# Design review: a nanobody against an Apibacter HAD family phosphatase

An arginine on one helix of the target, a HAD family phosphatase from Apibacter, offered both a long aliphatic stem and a charged, hydrogen-bonding tip. Leucines, lysines and acidic side chains also lined the site. All structures and binding effects described here were computed, not measured.

Target sequence: MENIKAFLLDMDGVVTNTESQYEAFWDRLKDKYGLKMDDFKHRVKGKRLKDIVSEFFSFLPIEKQKNVANDIRTYELEEMVYTPINGVLEFVKSLKKSKYKTALVTGSLRIRAQKAMKDIGLTDYFDILITADDVTKGKPDPECFRMGAEKLGVLPSECIVFEDAFNGIESAKLAGVEKIVGIMTNYSKEELTKVATIAIPDFDGLTIEDVLLKIK

Starting nanobody: QVQLQESGGGLVQAGGSLRLSCAASGTIPSIFFMGWYRQAPGKERELVAGIFSSGNTDYADSVKGRFTISRDNAKNTVYLQMNSLKPEDTAVYYCAVFMEDPEEEFEFKLYWGQGTQVTVSS

The predicted pose of the binder on its target:
């Protein structure tokens, strides 16, 4: 048996399901600024804010490009409504009843993460939250997962990380995490298993024992 | 460079009031979010109250109804009015500002004040 002591979960695309809201937002954003690209909502996936602006909105004057950036941040911080990924509530609640320590590790601000947990009924279910407020560098830098393990009093090699994005998986690996569960929110099983230990579609019917057996 | 000047902390009796302020100065683009965090000894730093550029506010459950956050955009200043103070409110209070990074276009960073001590005696 692996000497696993902790579970570290990403928020967006792992605990919270925000994809349909993002797609609707991207459609509104392109229309507002006159971007004529029907597949924009698919092309934008996984890109950083500065890359979105420079790649898609560089045709606008710089002041309008700043407006685009502000609209994206406003949507993410103030307007998004959080719903759970299928099966995740039962899984996180089972972790709370277990001996395992837990952390939520997100690139979002603490105020946003706390609101998301409240909206989906998981307030205080994680032992710690590591948020953008806590780190100096975002994923793929290992700081966030390393800090999560440290604050839980465990080694990164004693953690299982749940992630849906390549930069988050890279962050976990650089931190020294050996067991990574890819969540198929945005990528196929084939794509995720190239970099993660296993890949699963969501948490439906998933138990802690299932995870521990599968990561072997 | 951005500088945050906090004031208004101190010692107060339970049931009393304090008003914290934090003024942002220097080269200031649009400030997206201003907030107050606190950290008690042996505890994690927690958000107490935040206010967005839209005017939307959010509060920790433990302070709702007792604390009021406000901002003066002309002065780039955020205020925290703390009423009905309890010993549990004793902590170092940190001002935080989320705004565009002046050195990296279209990136946003969280900037922190040095903290001000609030002590509530029973």
């Amino acid at each position: 048996m692996e000497n696993i002591k902790a579970f570290l979960l990403d928020m967006d695309g792992v605990v919270t399901n925000t994809e349909s809201q993002y797609e609707a937002f991207w459609d509104r954003l392109k229309d507002k600024y006159g971007l004529k690209m029907d597949d924009f909502k698919h092309r934008v996936k996984g890109k950083r804010l500065k890359d979105i602006v420079s790649e898609f909105f560089s045709f606008l004057p710089i002041e309008k490009q700043k407006n685009v950036a502000n609209d994206i941040r406003t949507y993410e911080l103030e307007e998004m409504v959080y719903t759970p990924i299928n099966g995740v509530l039962e899984f996180v609640k089972s972790l709370k009843k277990s001996k395992y320590k837990t952390a939520l590790v997100t690139g979002s601000l603490r105020i946003r993460a706390q609101k998301a947990m409240k909206d989906i009924g998981l307030t205080d279910y994680f032992d710690i939250l590591i948020t953008a407020d806590d780190v100096t560098k975002g994923k793929p830098d290992p700081e966030c997962f390393r800090m999560g393990a440290e604050k839980l009093g465990v080694l990164p090699s004693e953690c299982i990380v749940f992630e849906d994005a390549f930069n988050g998986i890279e962050s976990a690996k650089l931190a020294g995490v050996e067991k990574i569960v890819g969540i198929m929110t945005n990528y196929s099983k084939e794509e995720l298993t190239k970099v993660a230990t296993i890949a699963i579609p969501d948490f439906d019917g998933l138990t802690i024992e299932d995870v521990l057996l599968k990561i072997k | 460079q951005v500088q945050l000047q906090e004031s208004g902390g101190g010692l107060v009796q339970a049931g009393g009031s304090l008003r914290l302020s934090c003024a942002a100065s220097g080269t200031i683009p649009s400030i997206f979010f201003m907030g107050w965090y606190r950290q008690a000894p042996g505890k994690e730093r927690e958000l107490v109250a935040g206010i967005f550029s839209s005017g939307n506010t959010d509060y920790a459950d433990s302070v709702k109804g007792r604390f009021t956050i406000s901002r003066d955009n002309a002065k780039n200043t955020v205020y925290l009015q703390m009423n009905s103070l309890k010993p549990e409110d004793t902590a170092v209070y940190y001002c935080a500002v989320f705004m565009e990074d002046p050195e990296e276009e279209f990136e946003f960073k969280l900037y922190w004040g040095q903290g001000t001590q609030v002590t509530v005696s029973s």

Numbering runs sequentially along each chain and follows no antibody scheme. Every substitution was in the binder.

## Mutant 1

Phe52 to Lys replaced a CDR2 ring lying against target Leu77, Glu78 and Ile111, while Leu110 to Asn replaced a CDR3 contact with target Leu109 and Asp133. With both, engagement was predicted to be impaired, so the starting design remained the current lead.

No reliable pose emerged. Putting polar groups at two hydrophobic contacts was a plausible cause.

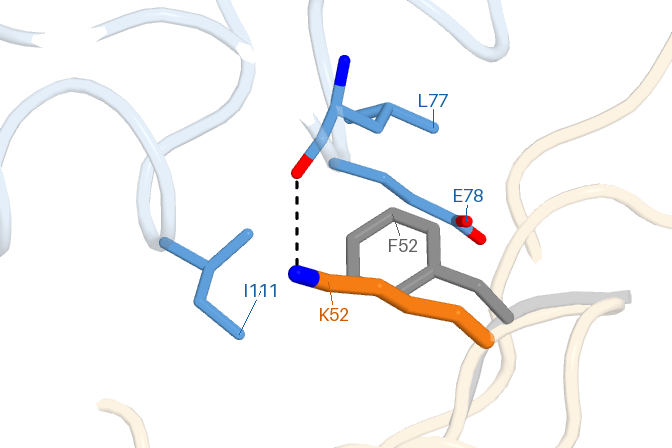
Phe52 to Lys is shown with the old side chain gray, the new one orange, and target Leu77, Glu78 and Ile111 blue. The close-ups each come from a single predicted structure, whose polar contacts are dashed; some don't hold up in repeat predictions, and the text doesn't count them.

## Mutant 2

Pro29 to Ser and Phe32 to Leu altered CDR1. The proline had no steady contact, and the phenylalanine rested on target Arg73, Thr74 and Leu77. The bottom line was improved predicted binding, and this mutant became the current lead.

Ser29 made no lasting contact, while Leu32 kept target Arg73 and Leu77. A smaller hydrophobe may have fitted the helix better, or losing the proline may have relaxed the loop.

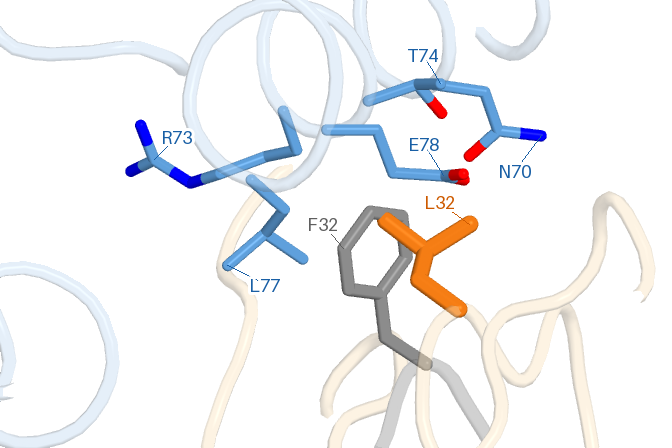
Phe32 to Leu is shown beside target Arg73, Thr74 and Leu77.

## Mutant 3

Leu32 to Ile changed the contact with target Arg73 and Leu77, and Met99 to Gln changed a CDR3 residue with no steady partner. This variant was modelled to bind about as tightly as the current lead and was not kept.

Ile32 met target Asn70, Arg73 and Thr74, while Gln99 stayed unengaged. Binder Ser30 and Phe108 lost target Asn70, so gains and losses may have cancelled.

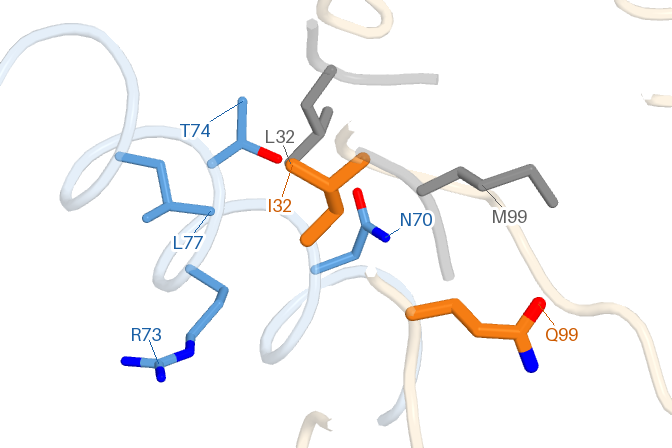
Leu32 to Ile and Met99 to Gln appear with target Asn70, Arg73, Thr74 and Leu77.

## Mutant 4

Phe52 to Tyr and Phe98 to Tyr added hydroxyls to two rings. The first had touched target Leu77 and Glu78, and the second, in CDR3, target Arg73, Leu77 and Leu109. In silico, the pair raised affinity, and both were carried forward.

Tyr52 kept the same partners. Tyr98 stayed on target Leu109 and hydrogen-bonded to Arg73. That bond was the likelier source of the gain, though it was not tested alone.

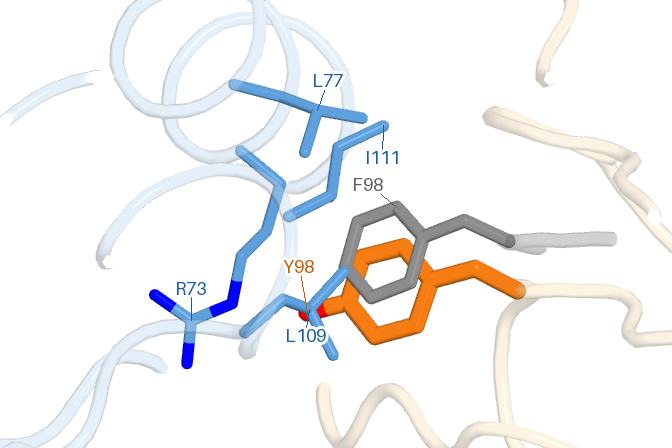
Phe98 to Tyr is shown with target Arg73, Leu77 and Leu109.

## Mutant 5

Leu32 to Ser shortened a side chain resting on target Arg73. Glu105 to Phe replaced a CDR3 acid that only grazed target Lys50, Ile62 and Lys66. Together they pushed predicted binding sharply downward, and neither was kept.

Phe105 settled against target Ile62 and Lys66, but Ser32 hardly reached its helix. Lost hydrophobic packing in CDR1 may have outweighed the new contacts, although the ring could also have been at fault.

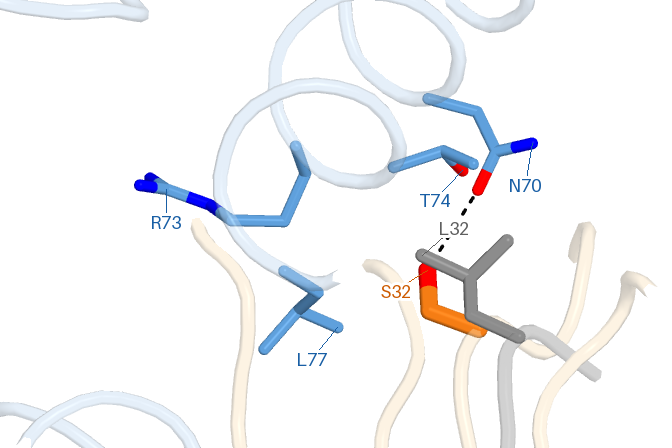
Leu32 to Ser appears beside target Asn70, Arg73, Thr74 and Leu77.

## Mutant 6

Phe33 to Leu changed a CDR1 contact with target Ile111, and Glu105 to Leu changed the acid near target Lys50, Ile62 and Lys66. There was reason to expect stronger binding, and this mutant became the current lead.

Both leucines reproduced the old contacts. Elsewhere, target Lys50 gained a salt bridge with binder Glu104 and packing from binder Glu107. Removing one charge from this acidic loop may have helped its neighbours settle.

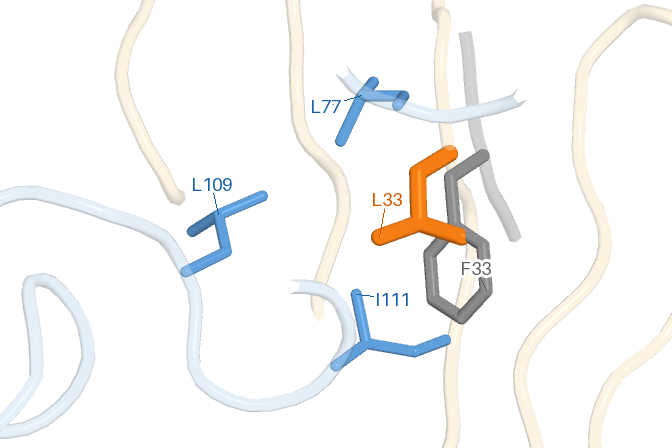
Phe33 to Leu is shown with target Leu77, Leu109 and Ile111.

## Mutant 7

This mutant combined Ser53 to Arg in CDR2 with Tyr98 to Gly and Phe108 to Tyr in CDR3. Ser53 had skimmed target Glu78, Tyr98 had held target Arg73, Leu77 and Leu109, and Phe108 had covered target Leu49, Ala69, Asn70 and Arg73. Predicted engagement was severely impaired, and the current lead stood.

The pose shifted. Arg53 hydrogen-bonded to target Asn70, Tyr108 lay on target Arg73 and Leu109, and Gly98 held nothing steadily. Deleting a central ring probably contributed.

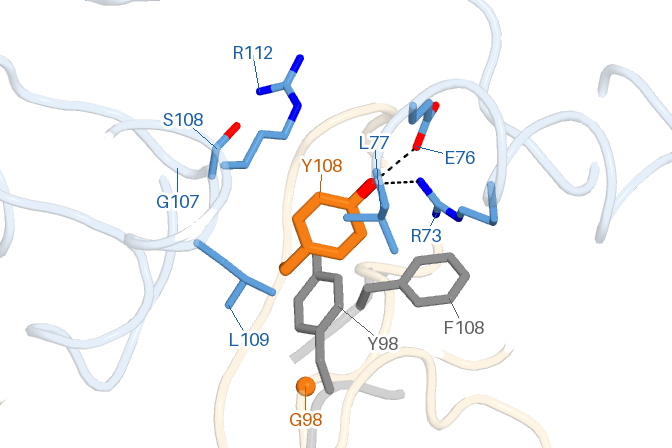
Phe108 to Tyr and Tyr98 to Gly appear near target Arg73, Leu77 and Leu109, with the old binder laid onto the new pose.

## Mutant 8

Ser54 to Tyr, Leu105 to Phe and Phe108 to Arg came together. The CDR2 serine had hydrogen-bonded to target Glu78, the leucine had brushed target Lys50, Ile62 and Lys66, and the ring had spanned target Leu49, Ala69, Asn70 and Arg73. The computed verdict was far poorer binding, and all three were dropped.

The complex could not be modelled with confidence. An arginine beside target Arg73 might have been repelled, but no contacts were available to support this.

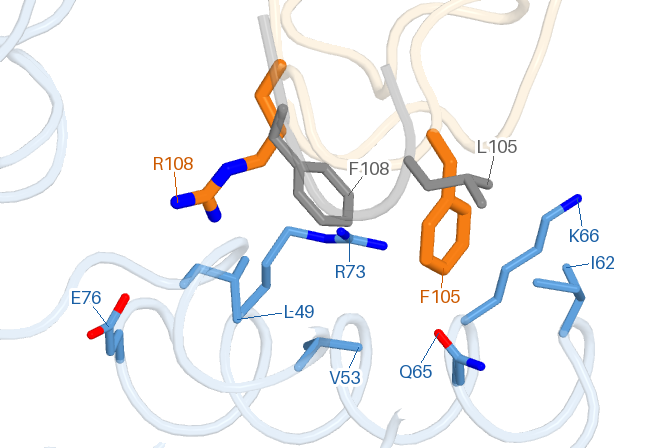
Phe108 to Arg and Leu105 to Phe are shown with target Leu49, Ile62, Lys66 and Arg73.

## Mutant 9

Tyr52 to Phe restored the original ring on target Leu77 and Glu78, and Glu107 to Asp shortened a CDR3 contact with target Lys50. This variant was predicted to bind about as tightly as the current lead, which stayed in place.

Phe52 added target Ile111 and Arg112, whereas Asp107 scarcely reached target Lys50. The effects may have offset each other, or both may have been small.

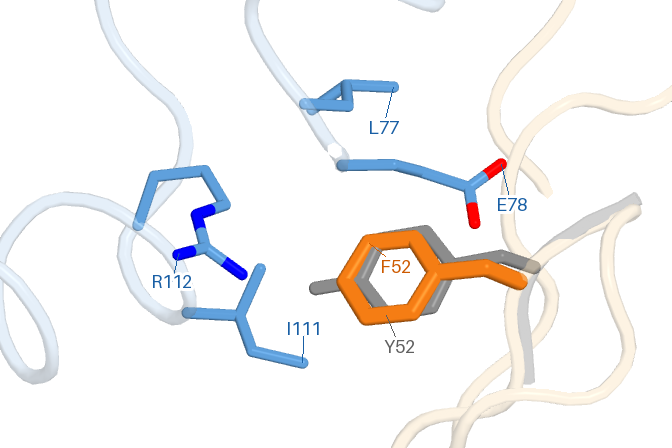
Tyr52 to Phe appears with target Leu77, Glu78, Ile111 and Arg112.

## Mutant 10

Tyr98 to Leu replaced the ring on target Arg73, Leu77 and Leu109, and Glu100 to Tyr replaced a CDR3 acid grazing target Lys66. In silico, affinity fell, and neither was retained.

Tyr100 leaned on target Lys66, but Leu98 kept only target Leu77. Losing the hydrogen bond and the ring's broad packing probably cost more than was gained.

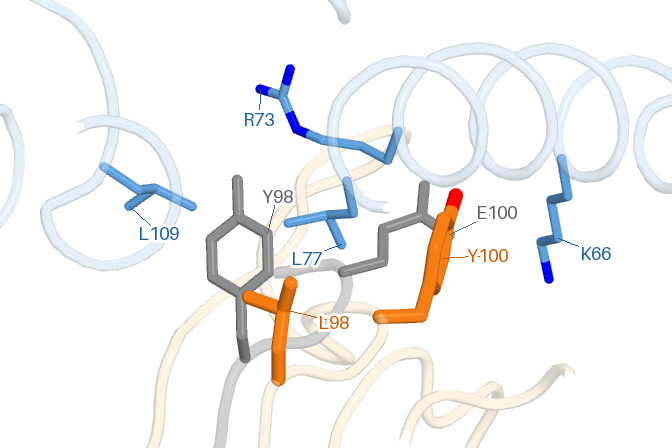
Tyr98 to Leu and Glu100 to Tyr are shown with target Lys66, Arg73, Leu77 and Leu109.

## Mutant 11

Tyr52 to Phe, at the contact with target Leu77 and Glu78, was joined by Met99 to Ala and Pro102 to Ser, at CDR3 positions without steady partners. The three pushed predicted binding upward and entered the current lead.

Phe52 added target Ile111, while Ala99 and Ser102 remained unengaged. Binder Leu105 closed onto target Ile62 and Lys66, and binder Ser30 hydrogen-bonded to target Asn70, although binder Glu104 and Glu107 released target Lys50. Because Phe52 had brought no net gain in mutant 9, a change in CDR3 conformation may have contributed.

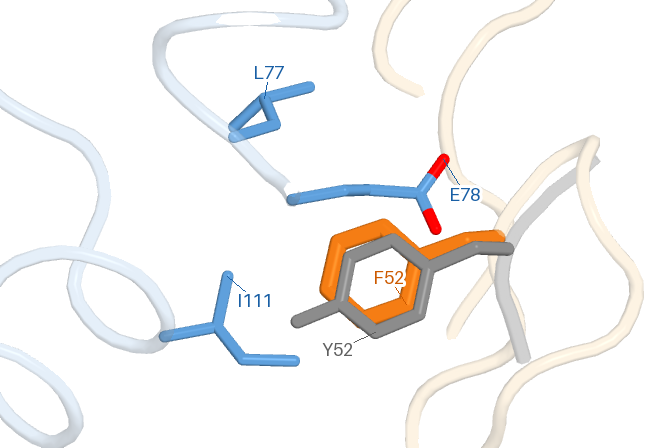
Tyr52 to Phe is shown against target Leu77, Glu78 and Ile111.

## Mutant 12

The substitutions were Ser30 to Val in CDR1, Asp58 to Leu in CDR2 and Leu105 to Glu. Ser30 had hydrogen-bonded to target Asn70, Asp58 had touched target Ile111, and Leu105 had rested on target Ile62 and Lys66. Binding was expected to be much weaker, so the current lead was unchanged.

Val30 and Leu58 kept their partners, but the hydrogen bond vanished and Glu105 made only glancing contact. Binder Phe52 and Phe108 also lost some packing, suggesting a general loosening.

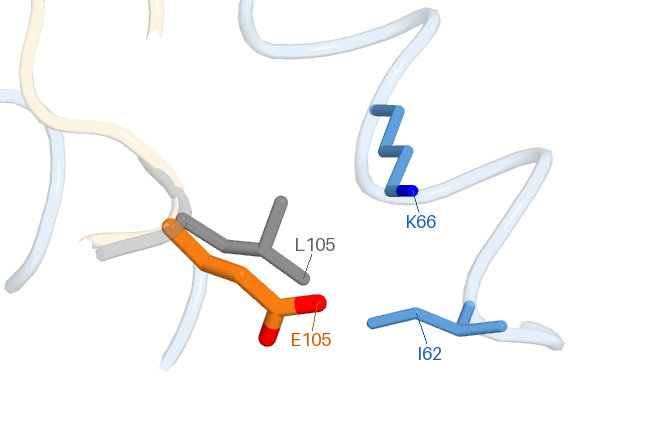
Leu105 to Glu appears beside target Ile62 and Lys66.

## Mutant 13

Tyr98 to Asp replaced the ring on target Arg73, Leu77 and Leu109. Phe106 to Trp enlarged a CDR3 residue nestled among target Lys50, Val53, Gln65 and Lys66. With this pair, modelled engagement was impaired, and it was set aside.

Asp98 formed a salt bridge with target Arg73 but lost Leu77. Trp106 added target Ile62 and Ala69, while binder Leu105 lost its packing. Charge pairing may have been a poor replacement for a ring, or the tryptophan may have displaced its neighbour.

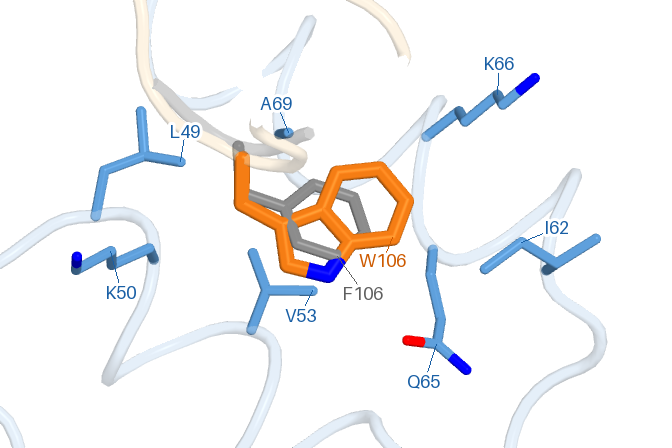
Phe106 to Trp is shown among target Lys50, Val53, Ile62, Gln65, Lys66 and Ala69.

## Mutant 14

Leu105 to Tyr and Leu110 to Asp replaced two leucines, one on target Ile62 and Lys66, the other on target Leu109 and Asp133. The bottom line was far poorer predicted binding, and neither was kept.

Tyr105 retained only target Lys66. Asp110 sat close to target Asp133, which lost its hydrogen bond with binder Tyr37. Repulsion between the acids was a likely contributor.

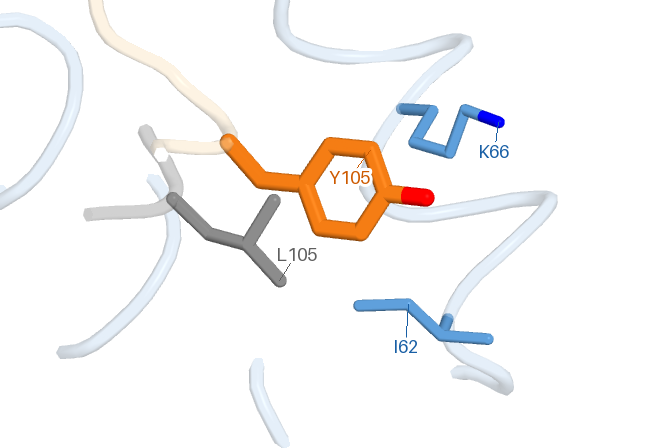
Leu105 to Tyr appears with target Ile62 and Lys66.

## Mutant 15

Leu105 to Ile and Leu110 to Tyr changed the same contacts, with target Ile62 and Lys66 and with target Leu109 and Asp133. This variant was computed to bind far less tightly than the current lead and was discarded.

Ile105 only skimmed its partners. Tyr110 kept target Leu109, but it and binder framework residues Tyr37 and Trp112 no longer rested against target Asp133. Both positions may have depended on leucine's shape.

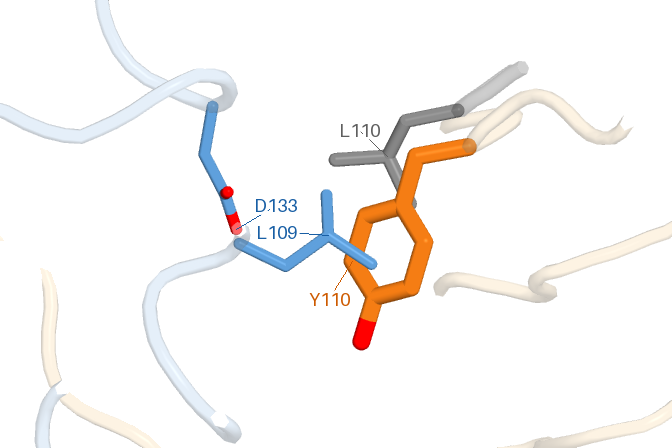
Leu110 to Tyr is shown beside target Leu109 and Asp133.

## What the target wants from a binder

Mutant 11 was the best design overall, with far better predicted binding than the start. It carried Pro29 to Ser, Phe32 to Leu, Phe33 to Leu, Phe98 to Tyr, Met99 to Ala, Pro102 to Ser and Glu105 to Leu.

Final sequence: QVQLQESGGGLVQAGGSLRLSCAASGTISSILLMGWYRQAPGKERELVAGIFSSGNTDYADSVKGRFTISRDNAKNTVYLQMNSLKPEDTAVYYCAVYAEDSEELFEFKLYWGQGTQVTVSS

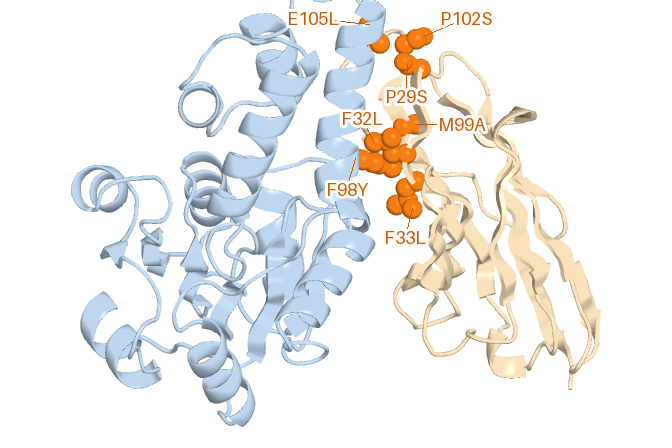
The final complex is shown with the target pale blue, the binder pale orange and the side chains that differ from the start as orange spheres.

The predictions favored hydrophobic packing around target Arg73, Leu77 and Leu109, supplied by a hydrogen-bonding tyrosine at binder position 98, phenylalanine at 108, leucine or isoleucine at 32, and leucine at 110. Binder Leu33 covered target Ile111, and either phenylalanine or tyrosine served at 52. Binder Leu105 and Phe106 covered the patch around target Lys66, with Phe106 also making a backbone hydrogen bond to target Lys50.

The favored design also kept polar links from binder Ser30 to target Asn70, Ser54 and Asn56 to target Glu78, Tyr37 to target Asp133, and Glu44 to target Lys151. Salt bridges to target Lys50 appeared dispensable.

The predictions disfavored mutants that removed the ring at binder position 98, replaced Leu105, Phe108 or Leu110, or placed serine at 32 or lysine at 52. Every mutant combined substitutions, so these preferences for single positions remained inferences.